# Editing a nanobody against an HMA domain

A glutamate sits in a loop at the centre of this site on an HMA domain-containing protein, flanked by helices that carry more acidic side chains. The binder is a nanobody, and every structure and binding outcome described here is computed rather than measured.

Target sequence: MTNKDFQFKTNLSCGGCVSKVQSDLDNAEGICHWNVDTNNQDKILTVSSKGISEDEIIAILKSKGFAAEPIV

Starting nanobody: QVQLVETGGGLVQAGGSLRLSCAASGRPLSHFHIAWFRQAPGTEREFVALIRRLGSTTYADSVKGRFVISRDNDKNMAYLQMNSLKSEDTAIYYCGAIEYLLKDLTYSAEAVNYWGQGTQVTVSS

Computed backbone of the complex, before any changes:
Amino acid sequence: MTNKDFQFKTNLSCGGCVSKVQSDLDNAEGICHWNVDTNNQDKILTVSSKGISEDEIIAILKSKGFAAEPIV
Amino acid sequence: QVQLVETGGGLVQAGGSLRLSCAASGRPLSHFHIAWFRQAPGTEREFVALIRRLGSTTYADSVKGRFVISRDNDKNMAYLQMNSLKSEDTAIYYCGAIEYLLKDLTYSAEAVNYWGQGTQVTVSS
């Protein structure tokens, strides 16, 4: 199912911040699955894409007031 | 910001065809999903067709088999070929650019980030 993995440094500083983006990430077209590593200072968002682009993921976070910087 | 301008509207007899064009400027159209919506007097904007960034398409049931959406990213253009036109197709047609798509929407007007000004299509009987 997984076509391509993207990773981002984010400012999702707490679990409450993650829940603000959860609905949109769960509903976005082209995401196979996603995860935020809350045990890391960088709050790394990993997205397994089946068609969504990095720019689209950045736009989703921005719509809720958050930033994502691509890694790798 | 992207600016969108629709052209190609006009008056046509029932059973006829029109091709609408949507010209984008400011940002590459390749970054967006593109939709056509239409609005008749006294109604809300109604979804017509969607072409995704990677090329797959979705149509409203009322236009399936009659309308074809397409895109030409090199020319920064999107198109709506409208065949077998009916009087019910009379409306202002709007091109919309969408930054990302949500699964549980069948392409609501609320998903559109940037709208064109619209072009009138009138189908006479």

Numbering is sequential along each chain, with no antibody scheme. At the start, the binder's Arg52 in CDR2 forms a salt bridge with that glutamate, the target's Glu29. The binder's His33 in CDR1 and Arg53 in CDR2 engage the target's Glu56, while CDR3 lies across the site from Tyr100 to Lys103. Each trial edits the baseline, meaning the best design so far.

1. Does L101V give better predicted affinity than the starting design has? Yes, better. Like leucine, the binder's Val101 packs against the target's Glu29 and shares a backbone hydrogen bond with it. The contacts do not explain the gain, though a β-branched residue may help steady this stretch of CDR3. L101V joins the baseline.

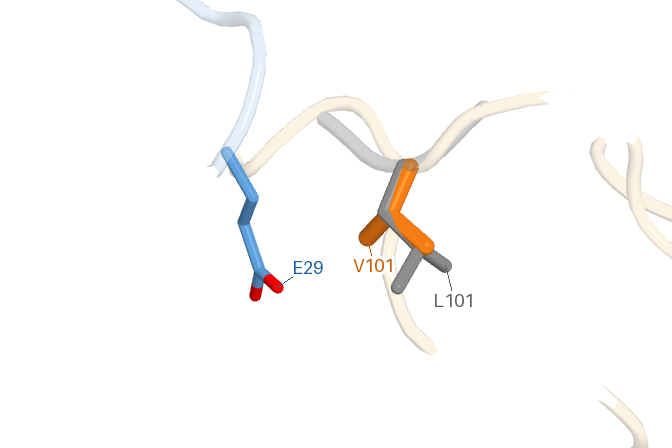
L101V beside the target's Glu29, with the old side chain gray, the new one orange and target residues blue. Each close-up shows one of several predicted models, with close polar atoms joined by dashes; the discussion ignores those that don't recur across predictions.

2. Does R52K make the modelled binder stickier? No, far less sticky. The binder's Arg52 packs and forms a salt bridge with the target's Glu29, but the lysine variant has no reliable docked position. Since the charge is retained, arginine's reach and broad guanidinium group probably matter. The edit is dropped.

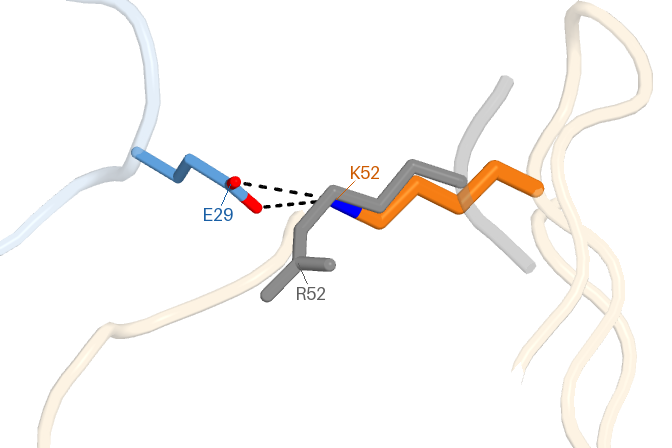
R52K with the target's Glu29.

3. Does Y100M+D104S leave the target more firmly bound in the model? No, much less firmly. The binder's Tyr100 normally rests on the target helix at Glu56, Ala59 and Ile60 and hydrogen-bonds to Ser63, whereas its Asp104 only grazes the target's Asn27. The variant cannot be placed with confidence. Losing the ring is the likelier cause, but the edits are not separated, and neither is kept.

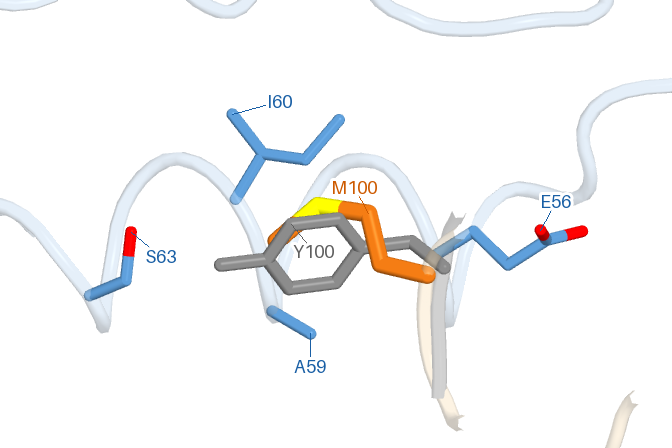
Y100M overlaid on the baseline pose, with the target's Glu56, Ala59, Ile60 and Ser63.

4. Is R53S+E99K+Y100N+L102G tolerated without loss of predicted affinity? No, the loss is large, and no dependable pose emerges. The edits remove Arg53's salt bridge to the target's Glu56, Tyr100's ring, and Leu102's packing on the target's Asp24, Asn27 and Ala28. They also reverse the charge at peripheral position 99. No single edit can be blamed, and the baseline stands.

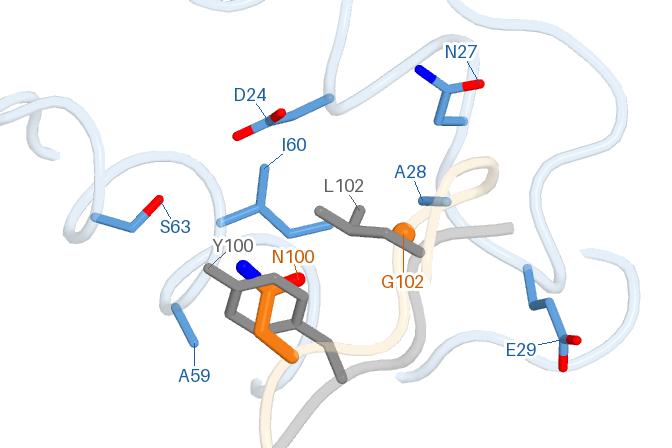
Y100N+L102G overlaid on the baseline pose, near the target's Asp24, Asn27, Ala28, Ile60 and Ser63.

5. Does Y100L improve on the baseline's computed affinity? No, it is far poorer, and the docking becomes uncertain. Leucine is hydrophobic but lacks the flat ring that covers the target's Ala59 and Ile60 and the hydroxyl that reaches Ser63. This lone edit suggests that hydrophobicity is not enough here, and Tyr100 stays.

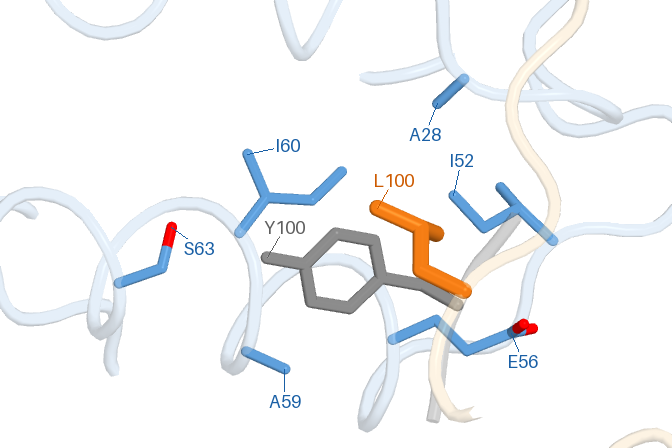
Y100L with the target's Glu56, Ala59, Ile60 and Ser63.

6. Is E99L+A109G expected to make the binder stickier? No, far less sticky, with no trustworthy pose. The binder's Glu99 only brushes the target's Glu56 and Ala59, and its Ala109 makes no lasting contact, so the contacts do not account for this. A change in CDR3 shape or flexibility is possible. Both edits are discarded.

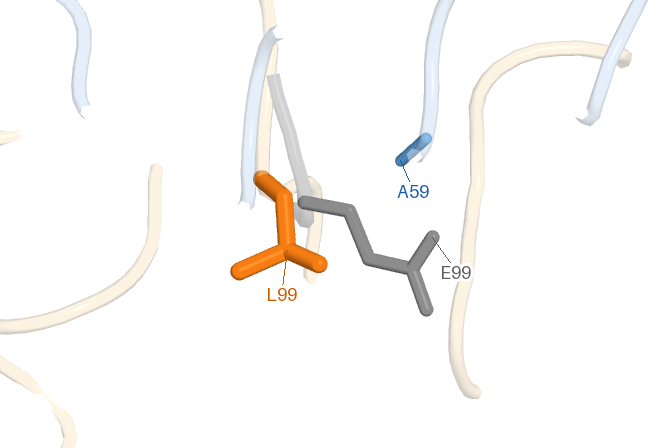
E99L beside the target's Ala59.

7. Does the model hold the target more firmly with R52N+L54N+L102F+T106P? No, much less firmly, and the binder's placement is unresolved. Asn52 cannot form the salt bridge to the target's Glu29, which may be reason enough. However, the leucines packing on the target's Gly51 and around its Ala28 also change, and proline constrains the CDR3 backbone. None of these is kept.

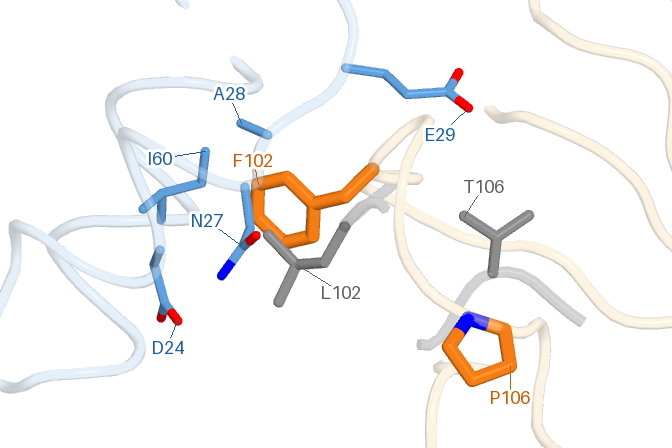
L102F+T106P overlaid on the baseline pose, near the target's Asp24, Asn27, Ala28 and Glu29.

8. Can the binder take R52N+E99H+V101H+D104L without losing predicted affinity? No, it loses a great deal and has no credible pose. The salt bridge to the target's Glu29 is again removed, and a bulkier histidine replaces the valine packed against that same residue. These changes obscure any effect at positions 99 and 104. The baseline is unchanged.

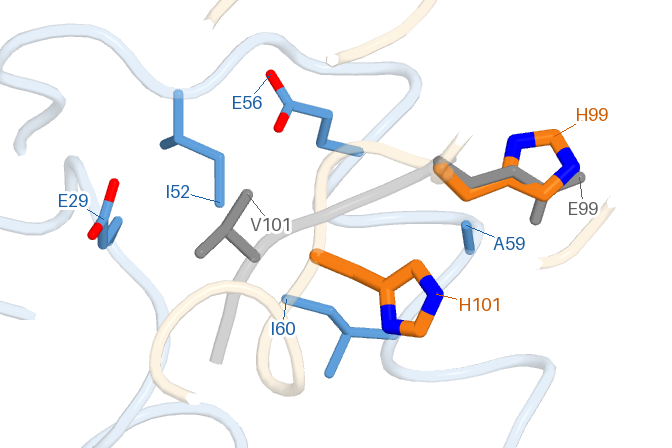
V101H+E99H overlaid on the baseline pose, near the target's Glu29, Glu56 and Ala59.

9. Does H33L+R53N+L54H+L102V give better predicted affinity? No, far poorer, with the docking in doubt. Leu33 cannot replace histidine's hydrogen bond to the target's Glu56, and Asn53 cannot replace arginine's salt bridge to it. Leaving that carboxylate without partners is plausibly costly, although two packing leucines change as well. The set is dropped.

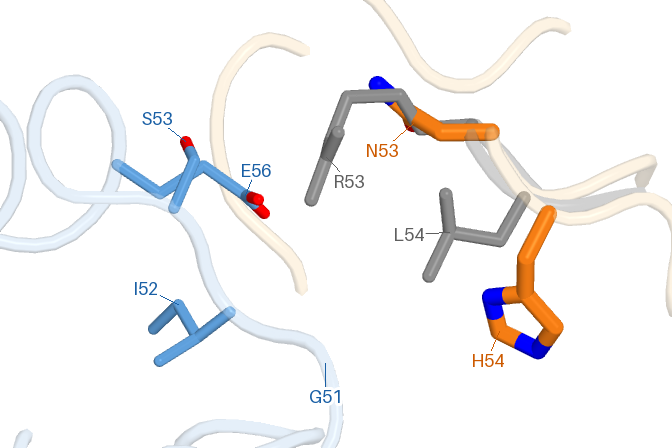
R53N+L54H overlaid on the baseline pose, with the target's Gly51, Ile52, Ser53 and Glu56.

10. Does L102Y+K103H make for a stickier binder in the model? No, a far less sticky one that cannot be docked reliably. The binder's Leu102 fits against the target's Asp24, Asn27 and Ala28. Its Lys103 packs on the target's Asn27 and Glu29 and shares a backbone hydrogen bond with Asn27. Rings may fit poorly here, or the lysine's charge may be missed. Neither edit is retained.

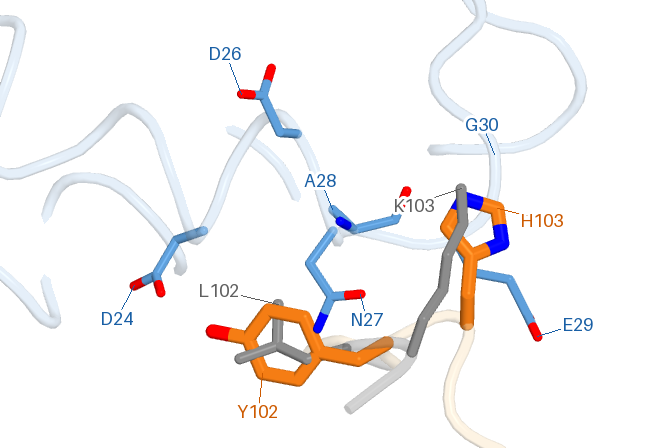
L102Y+K103H with the target's Asp24, Asn27, Ala28 and Glu29.

11. Is the target predicted to be bound more firmly with E99I+D104N? Yes, more firmly. The binder's Ile99 brushes the target's Glu56 and Ala59 just as glutamate did, while Asn104 now packs on the target's Asn27, which aspartate only grazed. Removing two negative charges probably eases repulsion from this acidic site, though the credit cannot be divided. Both edits join the baseline.

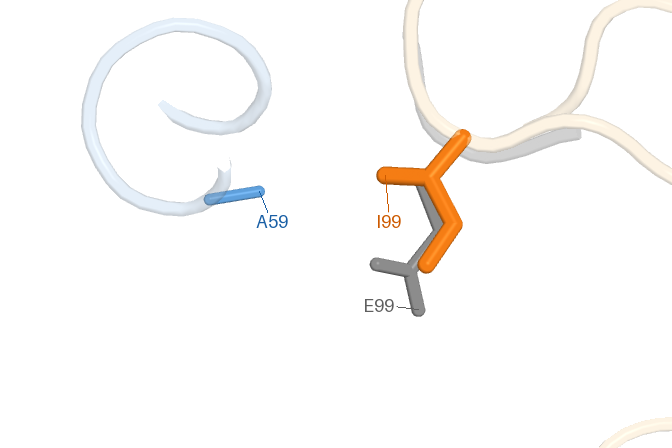
E99I beside the target's Ala59.

12. Is R53K tolerated with no loss of computed affinity? No, affinity is lost. The binder's Lys53 keeps the salt bridge to the target's Glu56, but trades arginine's hydrogen bond to the target's Gly51 backbone for one to the target's Ser53. Arginine's forked tip seems better suited to spanning the carboxylate and the backbone, and Arg53 stays.

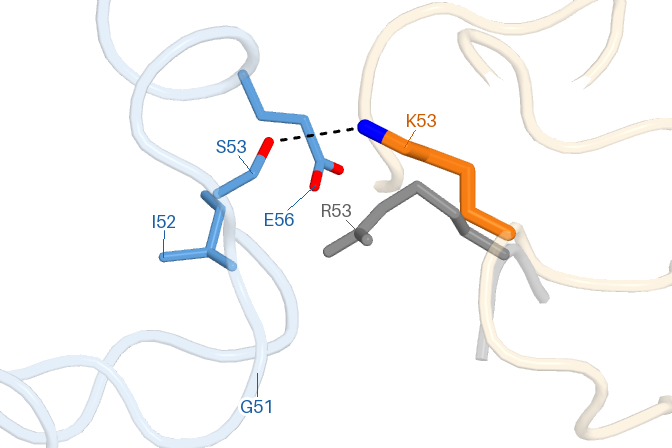
R53K with the target's Gly51, Ile52, Ser53 and Glu56.

13. Does V101L+E110A give better modelled affinity than the baseline has? No, about equal. The binder's Leu101 keeps the packing and backbone hydrogen bond with the target's Glu29, and position 110 has no stable contact before or after. Valine's earlier advantage may depend on context, or removing a negative charge may offset its loss. The baseline keeps Val101 and Glu110.

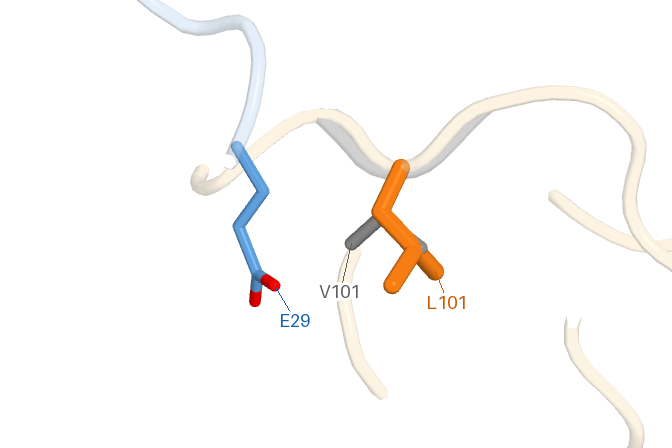
V101L beside the target's Glu29.

14. Is H33D+Y100R+L102I+K103Y predicted to make the binder stickier? No, far less sticky, and no convincing pose remains. Asp33 puts a negative charge where histidine bonded to the target's Glu56. The binder also loses Tyr100's ring and alters both residues lying against the target's Asn27. Any of these could contribute, and all are discarded.

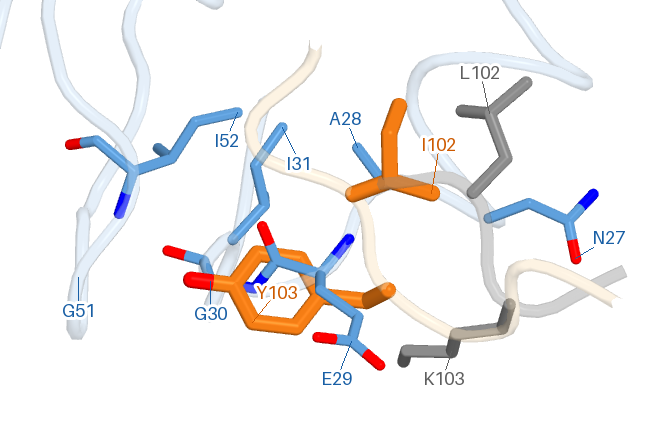
K103Y+L102I overlaid on the baseline pose, near the target's Asn27, Ala28 and Glu29.

15. Does P28S+L105R+T106A+Y107R leave the target more firmly bound in the prediction? Yes, more firmly. None of the new binder residues touches the target consistently, and Thr106's faint contact with the target's Glu29 disappears, so direct contacts do not explain the gain. The added arginines may attract the acidic surface from a distance, or the loops may settle differently. All four edits join the baseline.

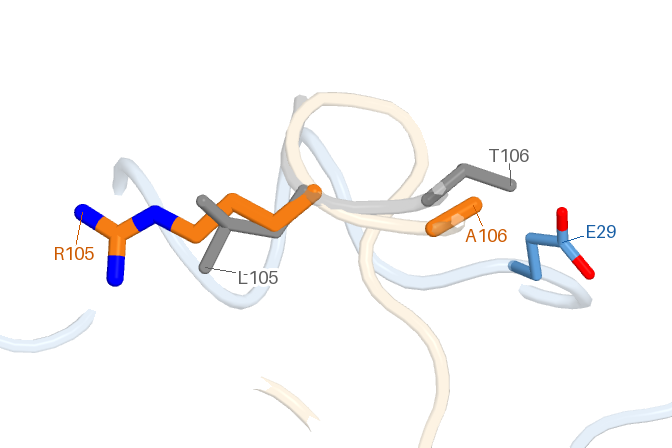
T106A+L105R with the target's Glu29.

16. Does predicted affinity survive R52M? No, it falls sharply. The binder's Met52 still packs on the target's Glu29 but cannot form a salt bridge. Taken with the lysine result, this suggests that the position needs both arginine's charge and its shape. Arg52 stays.

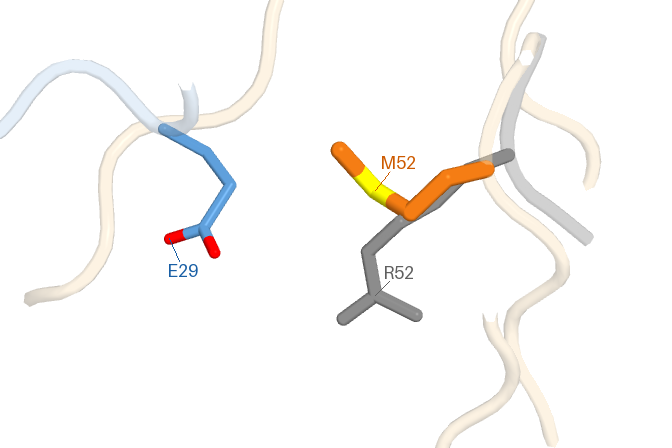
R52M with the target's Glu29.

17. Does V101G raise computed affinity above the baseline's? No, affinity is far poorer and the pose is unreliable. Glycine could in principle keep the backbone hydrogen bond with the target's Glu29, but it has no side chain to pack there and may loosen CDR3. Valine and leucine both avoid those problems. The edit is dropped.

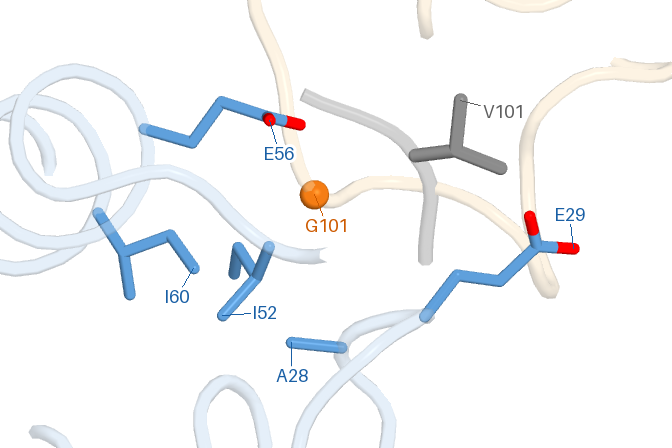
V101G overlaid on the baseline pose, with the target's Ala28, Glu29, Glu56 and Ile60.

18. Does R53M+K103L make the modelled binder stickier? No, far less sticky. The binder's Met53 merely packs on the target's Glu56, losing the salt bridge and the hydrogen bond to the target's Gly51. Leu103 preserves lysine's contacts, but Leu54 leaves the target's Gly51 and Leu102 leaves the target's Asn27. Position 53 is the likelier cause, though both edits remove positive charge. Neither is kept.

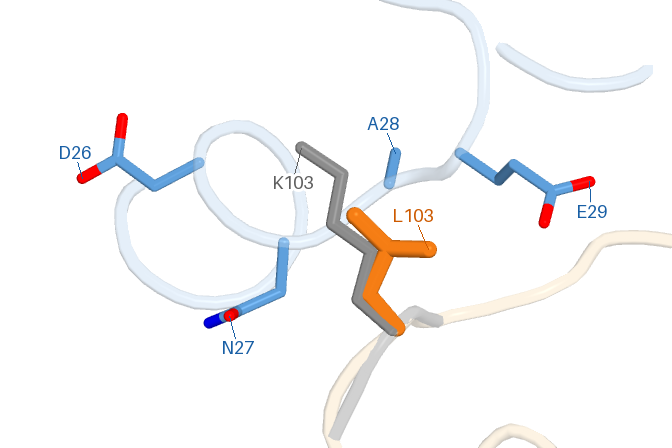
K103L with the target's Asp26, Asn27, Ala28 and Glu29.

19. Is the target expected to be held more firmly with Y100S? No, much less firmly. The binder's Ser100 hydrogen-bonds to the target's Glu56 backbone and packs on Ile60, but no longer reaches Ala59 or Ser63. Again Leu54 loses the target's Gly51 and Leu102 loses the target's Asn27. The tyrosine ring therefore seems to help seat the whole interface, and it stays.

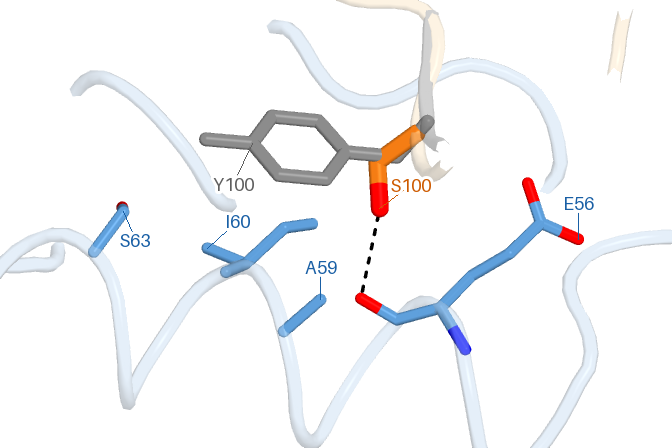
Y100S with the target's Glu56, Ala59, Ile60 and Ser63.

The best design overall comes from trial 15 and carries P28S+E99I+L101V+D104N+L105R+T106A+Y107R. It has a confidently modelled interface and is predicted to bind far better than the starting nanobody.

Final nanobody: QVQLVETGGGLVQAGGSLRLSCAASGRSLSHFHIAWFRQAPGTEREFVALIRRLGSTTYADSVKGRFVISRDNDKNMAYLQMNSLKSEDTAIYYCGAIIYVLKNRARSAEAVNYWGQGTQVTVSS

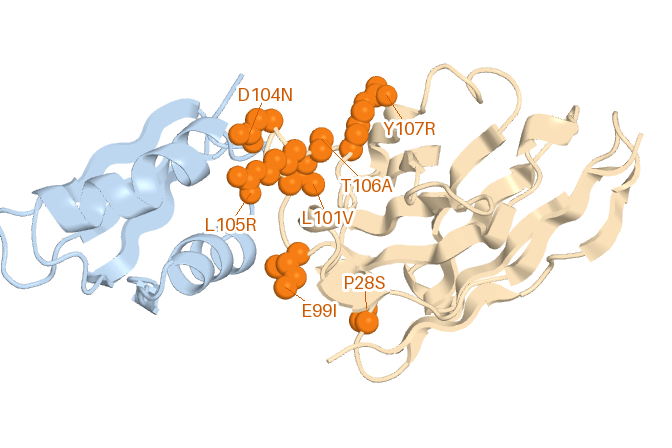
The final complex, with the target pale blue, the binder pale orange and side chains that differ from the start as orange spheres.

For this target, the predictions favor arginine at binder positions 52 and 53, paired with the target's Glu29 and Glu56, and tyrosine at 100, lying along the target helix from Glu56 to Ser63. Position 101 suits an aliphatic side chain, valine or leucine, against the target's Glu29. The binder's His33, Leu54, Leu102 and Lys103 complete the interface and seem worth keeping, although none is tested alone.

Around this core, the predictions favor less negative and more positive charge, as with Ile99, Asn104, Arg105 and Arg107, though that evidence comes only from combined edits. They argue against lysine or neutral replacements for the arginines at 52 and 53, against giving up the tyrosine at 100, and against glycine at 101.